# Side-chain changes in a nanobody directed at an M67 family peptidase

A helical glutamate, lying near a patch of largely nonpolar side chains, distinguished the site studied on the M67 family peptidase from Candidatus Marinimicrobia. All structures and binding outcomes described here were computed, not measured.

Target sequence: MLTLNNDTSKSMQEHALATFPEECCGFLFGSFEDDKVSVEDVNIVENNHPDQKARRFLISPEDYMKAEKYADENGLTLVGVYHSHPNHPAMPSETDRLAAMPGFTYIIHSIMDGEPADVTAWELEEDRSKFRAVEIVNNEE

Starting nanobody (VHH): QVQLQESGGGLVQAGGSLRLSCAASGNPAEFVPMGWYRQAPGKEREFVAAIRLYGRTYYADSVKGRFTISRDNAKNTVYLQMNSLKPEDTAVYYCASFIEMYWGQGTQVTVSS

The predicted pose of the binder on its target:
């Protein structure tokens, strides 16, 4: 289970809309408790993919390092990544699977013809063979 | 530009212990998450353990409670302490960087029954 609040949900949606028809990406910060993930903060990251941003995103090693430091400095944990799928369903791709980080939860925002569509969450199976769907619960706070 | 060098493999009897090391050099940002994979003959490479920059760890179910991953950021080195080894742990163990997926050359671990 993954919990969001309205501020983080809105920030991700606005980012995905602002970058359409390119993929956006960013980091998820919060905490783990048992098998639950709470997202408490998000940071926008520039999509550094060299040539195919409409269908792919790339987060630099330096951005990962900055995110880990930010989380540590703020008493949070880097819990995952969000990205958008312009004109595609909110389903993880093979490219998403190959790039998945251990222990991360992935949020996908589908934007269809410039309008918000489905939002999904995913975790990579231990054997890295596929993603497992994670239920999203939106807290009104 | 990133180099990963594994060491510490060898032959050990079932129930024994080994400690693997992985020395990393190159761009420090590439060593934010690091870990270990292993590959037994005729099988696909499988995840073993990972450690994040500030110590958060993840383990495959098959090694939980027996293996411990750790890191020394001052030395850019990651360790895998392997206890209670089983013949099923026999494999080549690879150190990995997860962001751009760099691999070391591997170190052989053989567990005899």
């Amino acid at each position: 289970m993954l919990t969001l609040n309205n501020d983080t949900s809105k920030s991700m949606q606005e980012h995905a809309l602002a970058t359409f028809p390119e993929e956006c990406c960013g980091f998820l910060f919060g905490s783990f408790e048992d098998d639950k993930v709470s997202v408490e903060d998000v940071n926008i990251v520039e999509n550094n993919h060299p040539d195919q941003k409409a269908r792919r995103f790339l987060i630099s090693p330096e951005d990962y390092m900055k995110a880990e430091k930010y989380a540590d400095e703020n008493g949070l944990t880097l819990v995952g990544v969000y990205h958008s799928h312009p004109n595609h369903p909110a389903m993880p791709s093979e490219t998403d699977r190959l790039a998945a980080m251990p222990g991360f939860t992935y949020i996908i925002h589908s934007i269809m013809d410039g309008e918000p569509a489905d939002v999904t969450a995913w975790e990579l199976e231990e054997d890295r063979s596929k993603f497992r769907a994670v239920e999203i619960v939106n807290n009104e706070e | 530009q990133v180099q990963l060098q594994e060491s510490g493999g060898g032959l050990v009897q079932a129930g024994g212990s080994l400690r693997l090391s992985c020395a990393a050099s190159g761009n420090p940002a590439e060593f934010v998450p690091m870990g270990w994979y292993r590959q037994a003959p005729g099988k696909e490479r499988e995840f073993v353990a990972a450690i994040r920059l500030y110590g958060r760890t993840y383990y495959a179910d098959s090694v939980k409670g027996r293996f411990t991953i750790s890191r020394d950021n001052a030395k850019n080195t990651v360790y895998l302490q392997m206890n209670s080894l089983k013949p099923e742990d026999t494999a080549v163990y690879y150190c990995a960087s997860f962001i751009e997926m760099y691999w070391g050359q591997g170190t052989q671990v053989t567990v005899s029954s």

Residues were numbered sequentially along each chain, without an antibody scheme. In the starting model, that glutamate, target E68, formed a salt bridge with binder R52, which also hydrogen-bonded to the backbone of target L78 and rested against F104. The binder's CDR1 lay along the target helix from P61 to E68, while CDR2 and CDR3 both reached the target loop around P102.

## Y58N/F98L

The Y58N/F98L candidate looked like an improvement in predicted binding and became the best design so far. Binder N58 kept the tyrosine's contact with target P102 but largely left G103, while position 98 shifted from target P102 to M101. Binder Y37 lost its hydrogen bond to target R128, and binder I99 left target M101, so the contacts did not readily explain the gain.

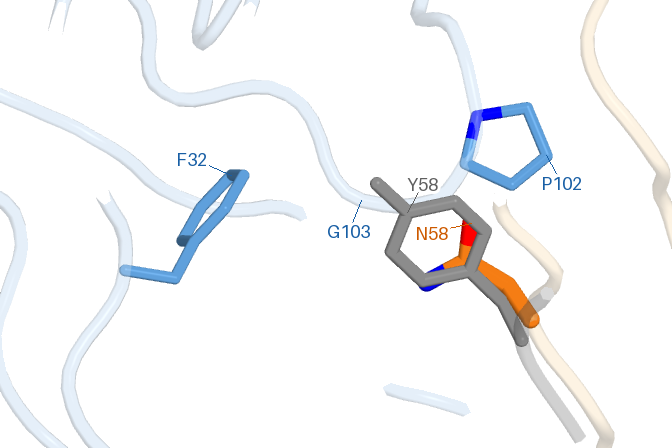
Y58N beside target F32, P102 and G103, with the old side chain gray, the new one orange and target residues blue. Here and below, any dashes link polar atoms that lie close in one sampled model; only those that persist from model to model count as bonds in the text.

## L53Y/Y54W/I99V

Following L53Y/Y54W/I99V, predicted affinity fell far below that of the best design so far. Binder L53 had touched target E68, binder Y54 had covered target E68, K69 and D72, and binder I99 had met target P61 and Y64. No reliable complex emerged, leaving crowding by the larger rings only a possible cause.

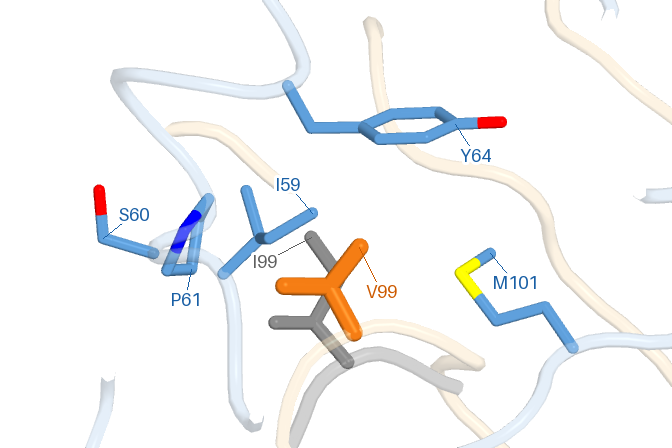
I99V near target P61, Y64 and M101.

## P28V/N58T

Introduced into the best design so far, P28V/N58T greatly loosened modelled binding. Binder V28 lost the proline's faint contact with target M65, whereas binder T58 still met target P102. Binder P33 gained target Y64, but binder N27 lost its hydrogen bond to target E62 and binder A29 left target P61, suggesting that CDR1 had shifted.

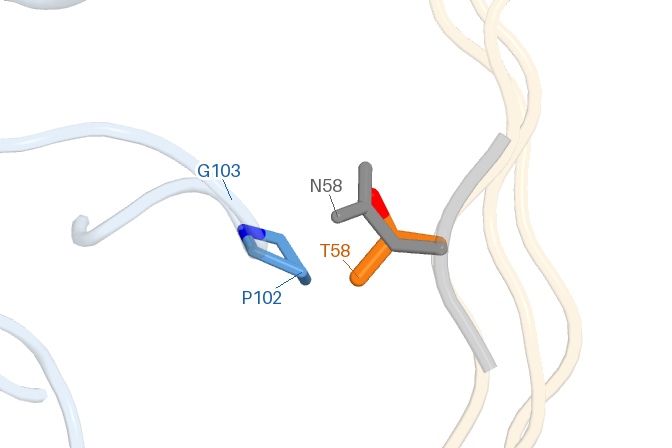
N58T beside target P102 and G103.

## N27V/L53S/N58S

The N27V/L53S/N58S candidate looked like a large step backward in the prediction and could not be placed with confidence. Valine could not reproduce the side-chain hydrogen bonding of binder N27, the partner of target E62, and the serines offered less surface where binder L53 and N58 had met target E68 and P102.

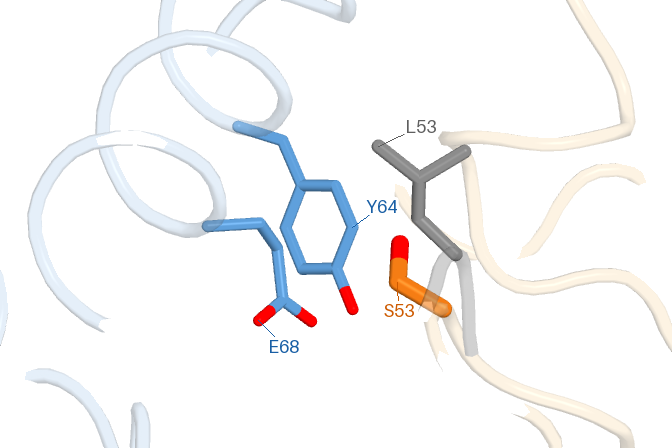
L53S near target Y64 and E68.

## E30Y/P33N/R56V

Predicted affinity increased following E30Y/P33N/R56V, and all three changes were carried forward. Binder positions 30 and 33 kept target P61 and M101, respectively, while binder V56 retained target T77 but lost F32. Binder L98 gained target P102 and binder I99 regained target M101, although binder D61 left target E126. Closer CDR3 packing may have contributed.

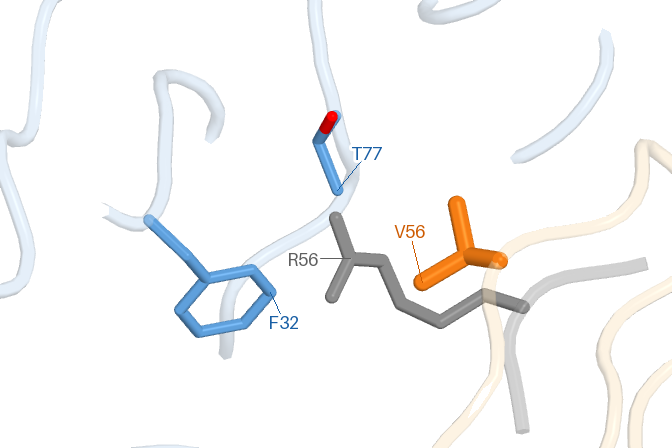
R56V beside target F32 and T77.

## A29Y/N33D/Y54D

Built into the new best design, A29Y/N33D/Y54D sharply weakened predicted binding, leaving no dependable pose. Tyrosine may have been too large where binder A29 had fitted against target P61 and E62. The aspartates would also have put negative charge beside nonpolar target M101 and acidic E68 and D72.

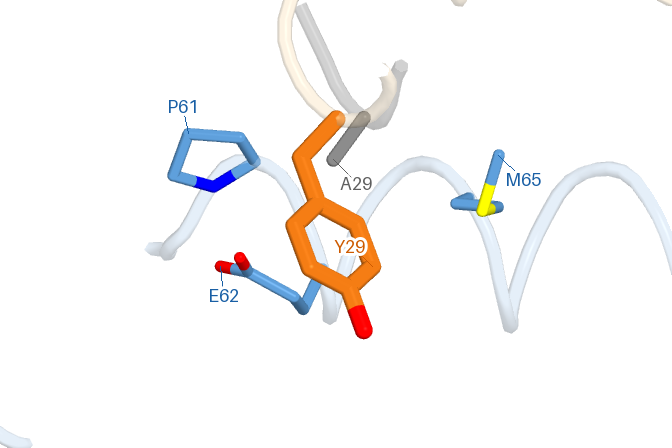
A29Y laid onto the earlier design's pose, near target P61, E62 and M65.

## Y30K/V32K/L98R

The Y30K/V32K/L98R candidate appeared to be a severe setback for computed binding. Binder Y30, V32 and L98 had together covered target P61, M65, M101 and P102. These nonpolar partners plausibly suited charged replacements poorly, although no trustworthy structure was available to confirm this.

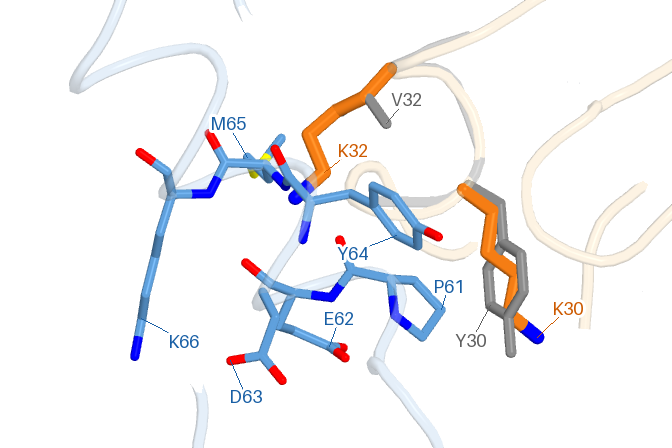
V32K and Y30K superimposed on the earlier pose, along target P61 to K66.

## R52I/Y54W

Relative to the best design so far, expected affinity decreased steeply following R52I/Y54W, and the binder's placement became uncertain. Isoleucine could supply neither the arginine's salt bridge to target E68 nor its hydrogen bond to target L78. The tryptophan had appeared in an earlier poor candidate, however, and may have shared responsibility.

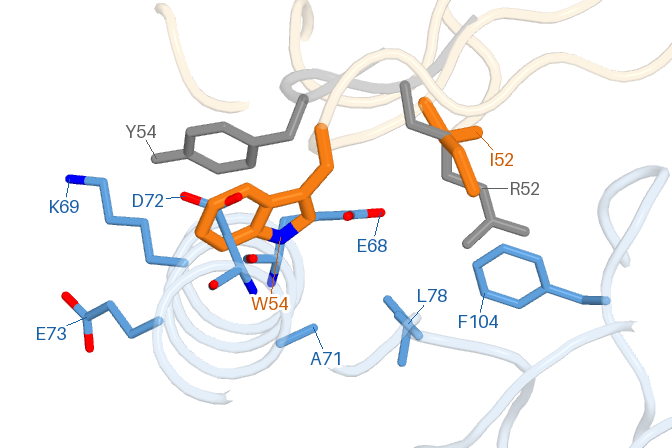
R52I and Y54W laid onto the earlier pose, with target E68, K69, D72, L78 and F104.

## P28E/Y30D/Y54F

Engineered into the best design so far, P28E/Y30D/Y54F tightened predicted binding and was retained. Binder E28 lay against target M65, which the proline had only grazed, while binder D30 kept little contact with target P61. Binder F54 still covered target E68, K69 and D72, suggesting that the hydroxyl was dispensable. Binder A29, A50 and L53 gained contacts with target M65, P102 and E68, respectively.

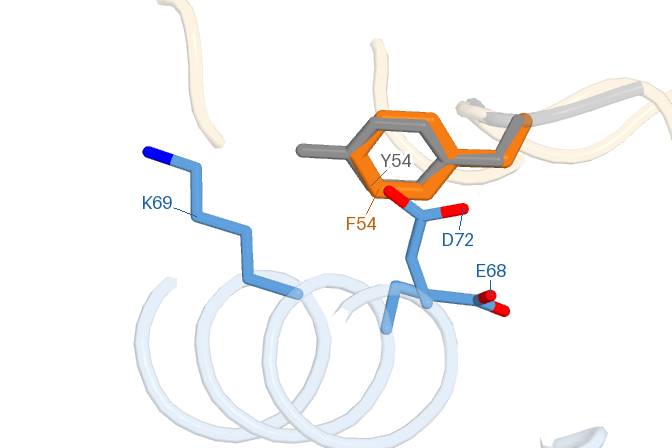
Y54F beside target E68, K69 and D72.

## E28Y/N33T/L98Q

The E28Y/N33T/L98Q candidate looked like a major step backward in modelled binding. Binder Y28 and Q98 preserved contacts with target M65 and P102, and binder T33 met target M101 more fully than the asparagine had. The contacts therefore left the decline unexplained.

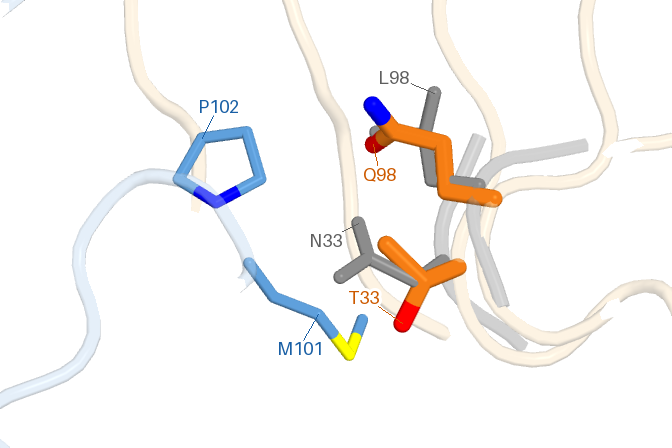
L98Q and N33T near target M101 and P102.

## A50F/R52K/I99E

Computed affinity dropped markedly following A50F/R52K/I99E, with no credible complex. Lysine kept the charge of binder R52 but lacked its branched guanidinium group, which probably helped bridge target E68 and L78. The other changes added bulk beside target P102 and charge where binder I99 had met target P61, Y64 and M101.

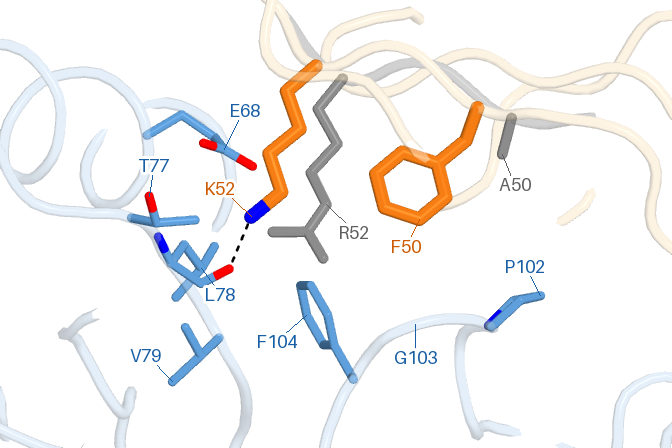
R52K and A50F near target E68, L78, P102 and F104.

## A29R/D30M/R52Y

Added to the best design so far, A29R/D30M/R52Y greatly loosened predicted binding and left the pose unresolved. Binder D30 had scarcely reached target P61, so the likelier causes were the lost salt bridge to target E68 and a long arginine where alanine had fitted against target P61, E62 and M65.

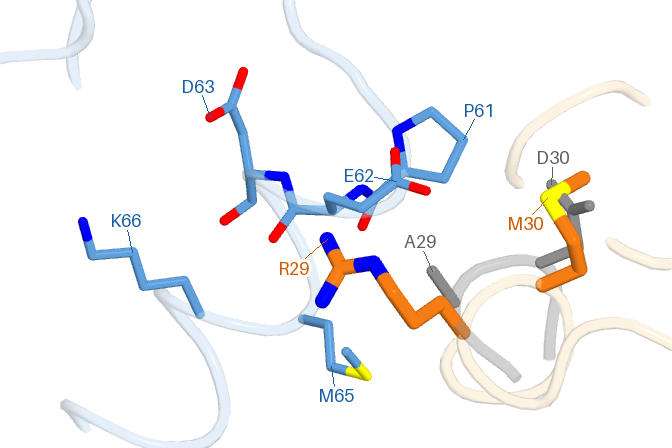
A29R and D30M superimposed on the earlier pose, near target P61, E62 and M65.

## V56I/L98Y

The V56I/L98Y candidate looked like a step backward in the prediction. Binder I56 made fuller contact with target T77 and binder Y98 remained against target P102, but binder L53 lost target E68. Larger side chains evidently brought no net benefit, though the contacts did not identify which was responsible.

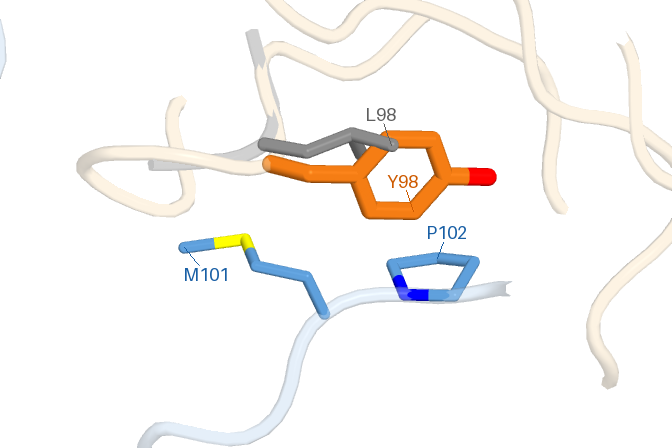
L98Y beside target M101 and P102.

## N33F/V56I/E100P

Against the best design so far, predicted affinity decreased following N33F/V56I/E100P. Binder F33 reached target Y64, E68, M101 and F104, whereas asparagine had only brushed M101. Binder I56 met target T77, and position 100 kept target P61. However, binder V32, A50 and L53 lost target Y64, P102 and E68, respectively, perhaps because the new ring displaced its neighbors.

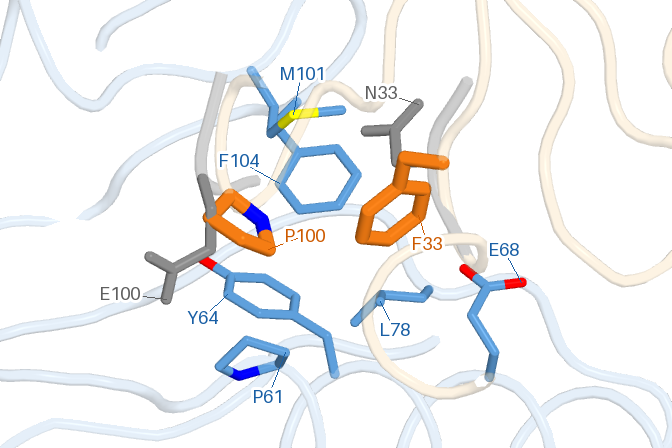
N33F and E100P with target P61, Y64, E68, M101 and F104.

## R52K/F54R/N58R

Introduced together, R52K/F54R/N58R severely weakened modelled binding, and no reliable pose remained. The changes removed the arginine linking target E68 and L78 and the ring covering target E68, K69 and D72, and enlarged a residue that had only skimmed target P102 and G103. Positive charge near the acidic residues was apparently insufficient.

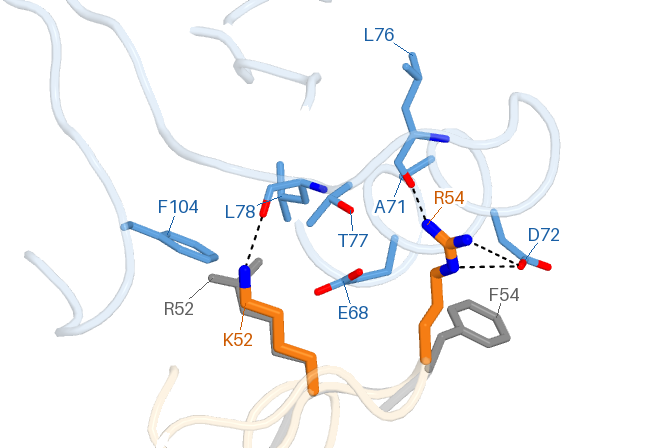
R52K and F54R near target E68, D72, L78 and F104.

## F31L/N33I/V56H

The F31L/N33I/V56H candidate looked like an improvement in predicted binding and was kept. Binder I33 replaced a marginal contact with packing against target Y64, M101 and F104, without the losses that had accompanied phenylalanine. Binder H56 engaged target F32 and T77, where valine had only grazed T77. Position 31 made no consistent contact before or after, and binder N27 lost its hydrogen bond to target E62.

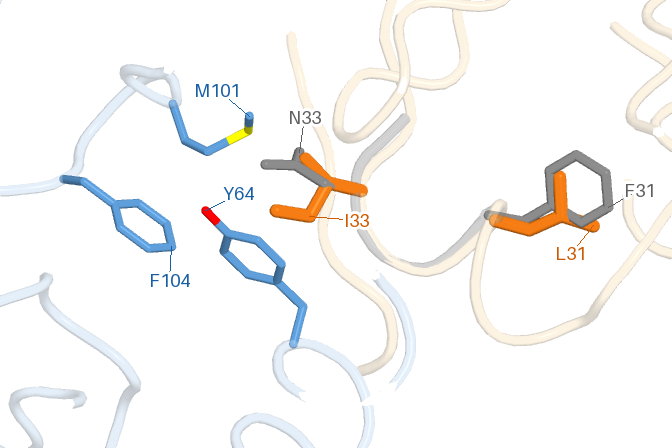
N33I and F31L with target Y64, M101 and F104.

## P28E/E30D/F31L/P33I/Y54F/R56H/Y58N/F98L

With these accumulated changes, that last candidate was the best overall. Its interface was modelled confidently, and its predicted binding was far better than that of the starting nanobody.

Final sequence: QVQLQESGGGLVQAGGSLRLSCAASGNEADLVIMGWYRQAPGKEREFVAAIRLFGHTNYADSVKGRFTISRDNAKNTVYLQMNSLKPEDTAVYYCASLIEMYWGQGTQVTVSS

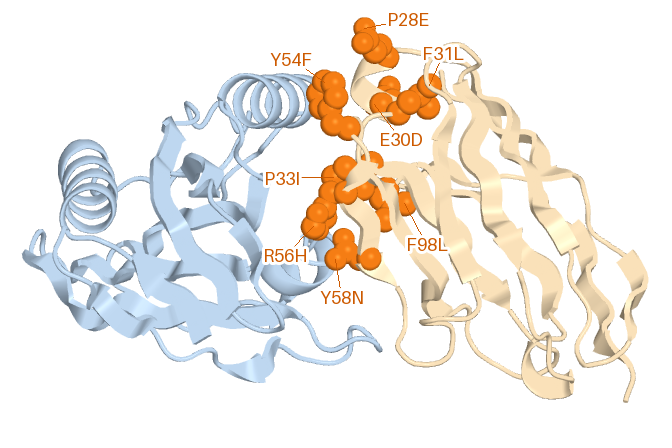
The final complex, with the target pale blue, the binder pale orange and side chains differing from the start as orange spheres.

Because changes were always made in groups, preferences at single positions remained inferences. The predictions favored arginine at binder position 52, joining target E68 to the L78 backbone, and phenylalanine or tyrosine at 54, lying across target E68, K69 and D72. They also favored modest nonpolar side chains: binder A29 and V32 along the target helix, I33 against target Y64, M101 and F104, binder A50 and L98 on target P102, and binder I99 on target P61 and Y64. At the margins, the best design placed binder E28 on target M65, binder H56 on target F32 and T77, and binder N58 on target P102, while position 30 accepted varied chemistry.

The predictions disfavored every candidate that replaced binder R52, even with lysine. They likewise argued against combinations placing bulk at binder position 29 or 50, tryptophan or a charge at 54, or charged side chains at 32, 33, 98 or 99, where the target offered mainly nonpolar surface.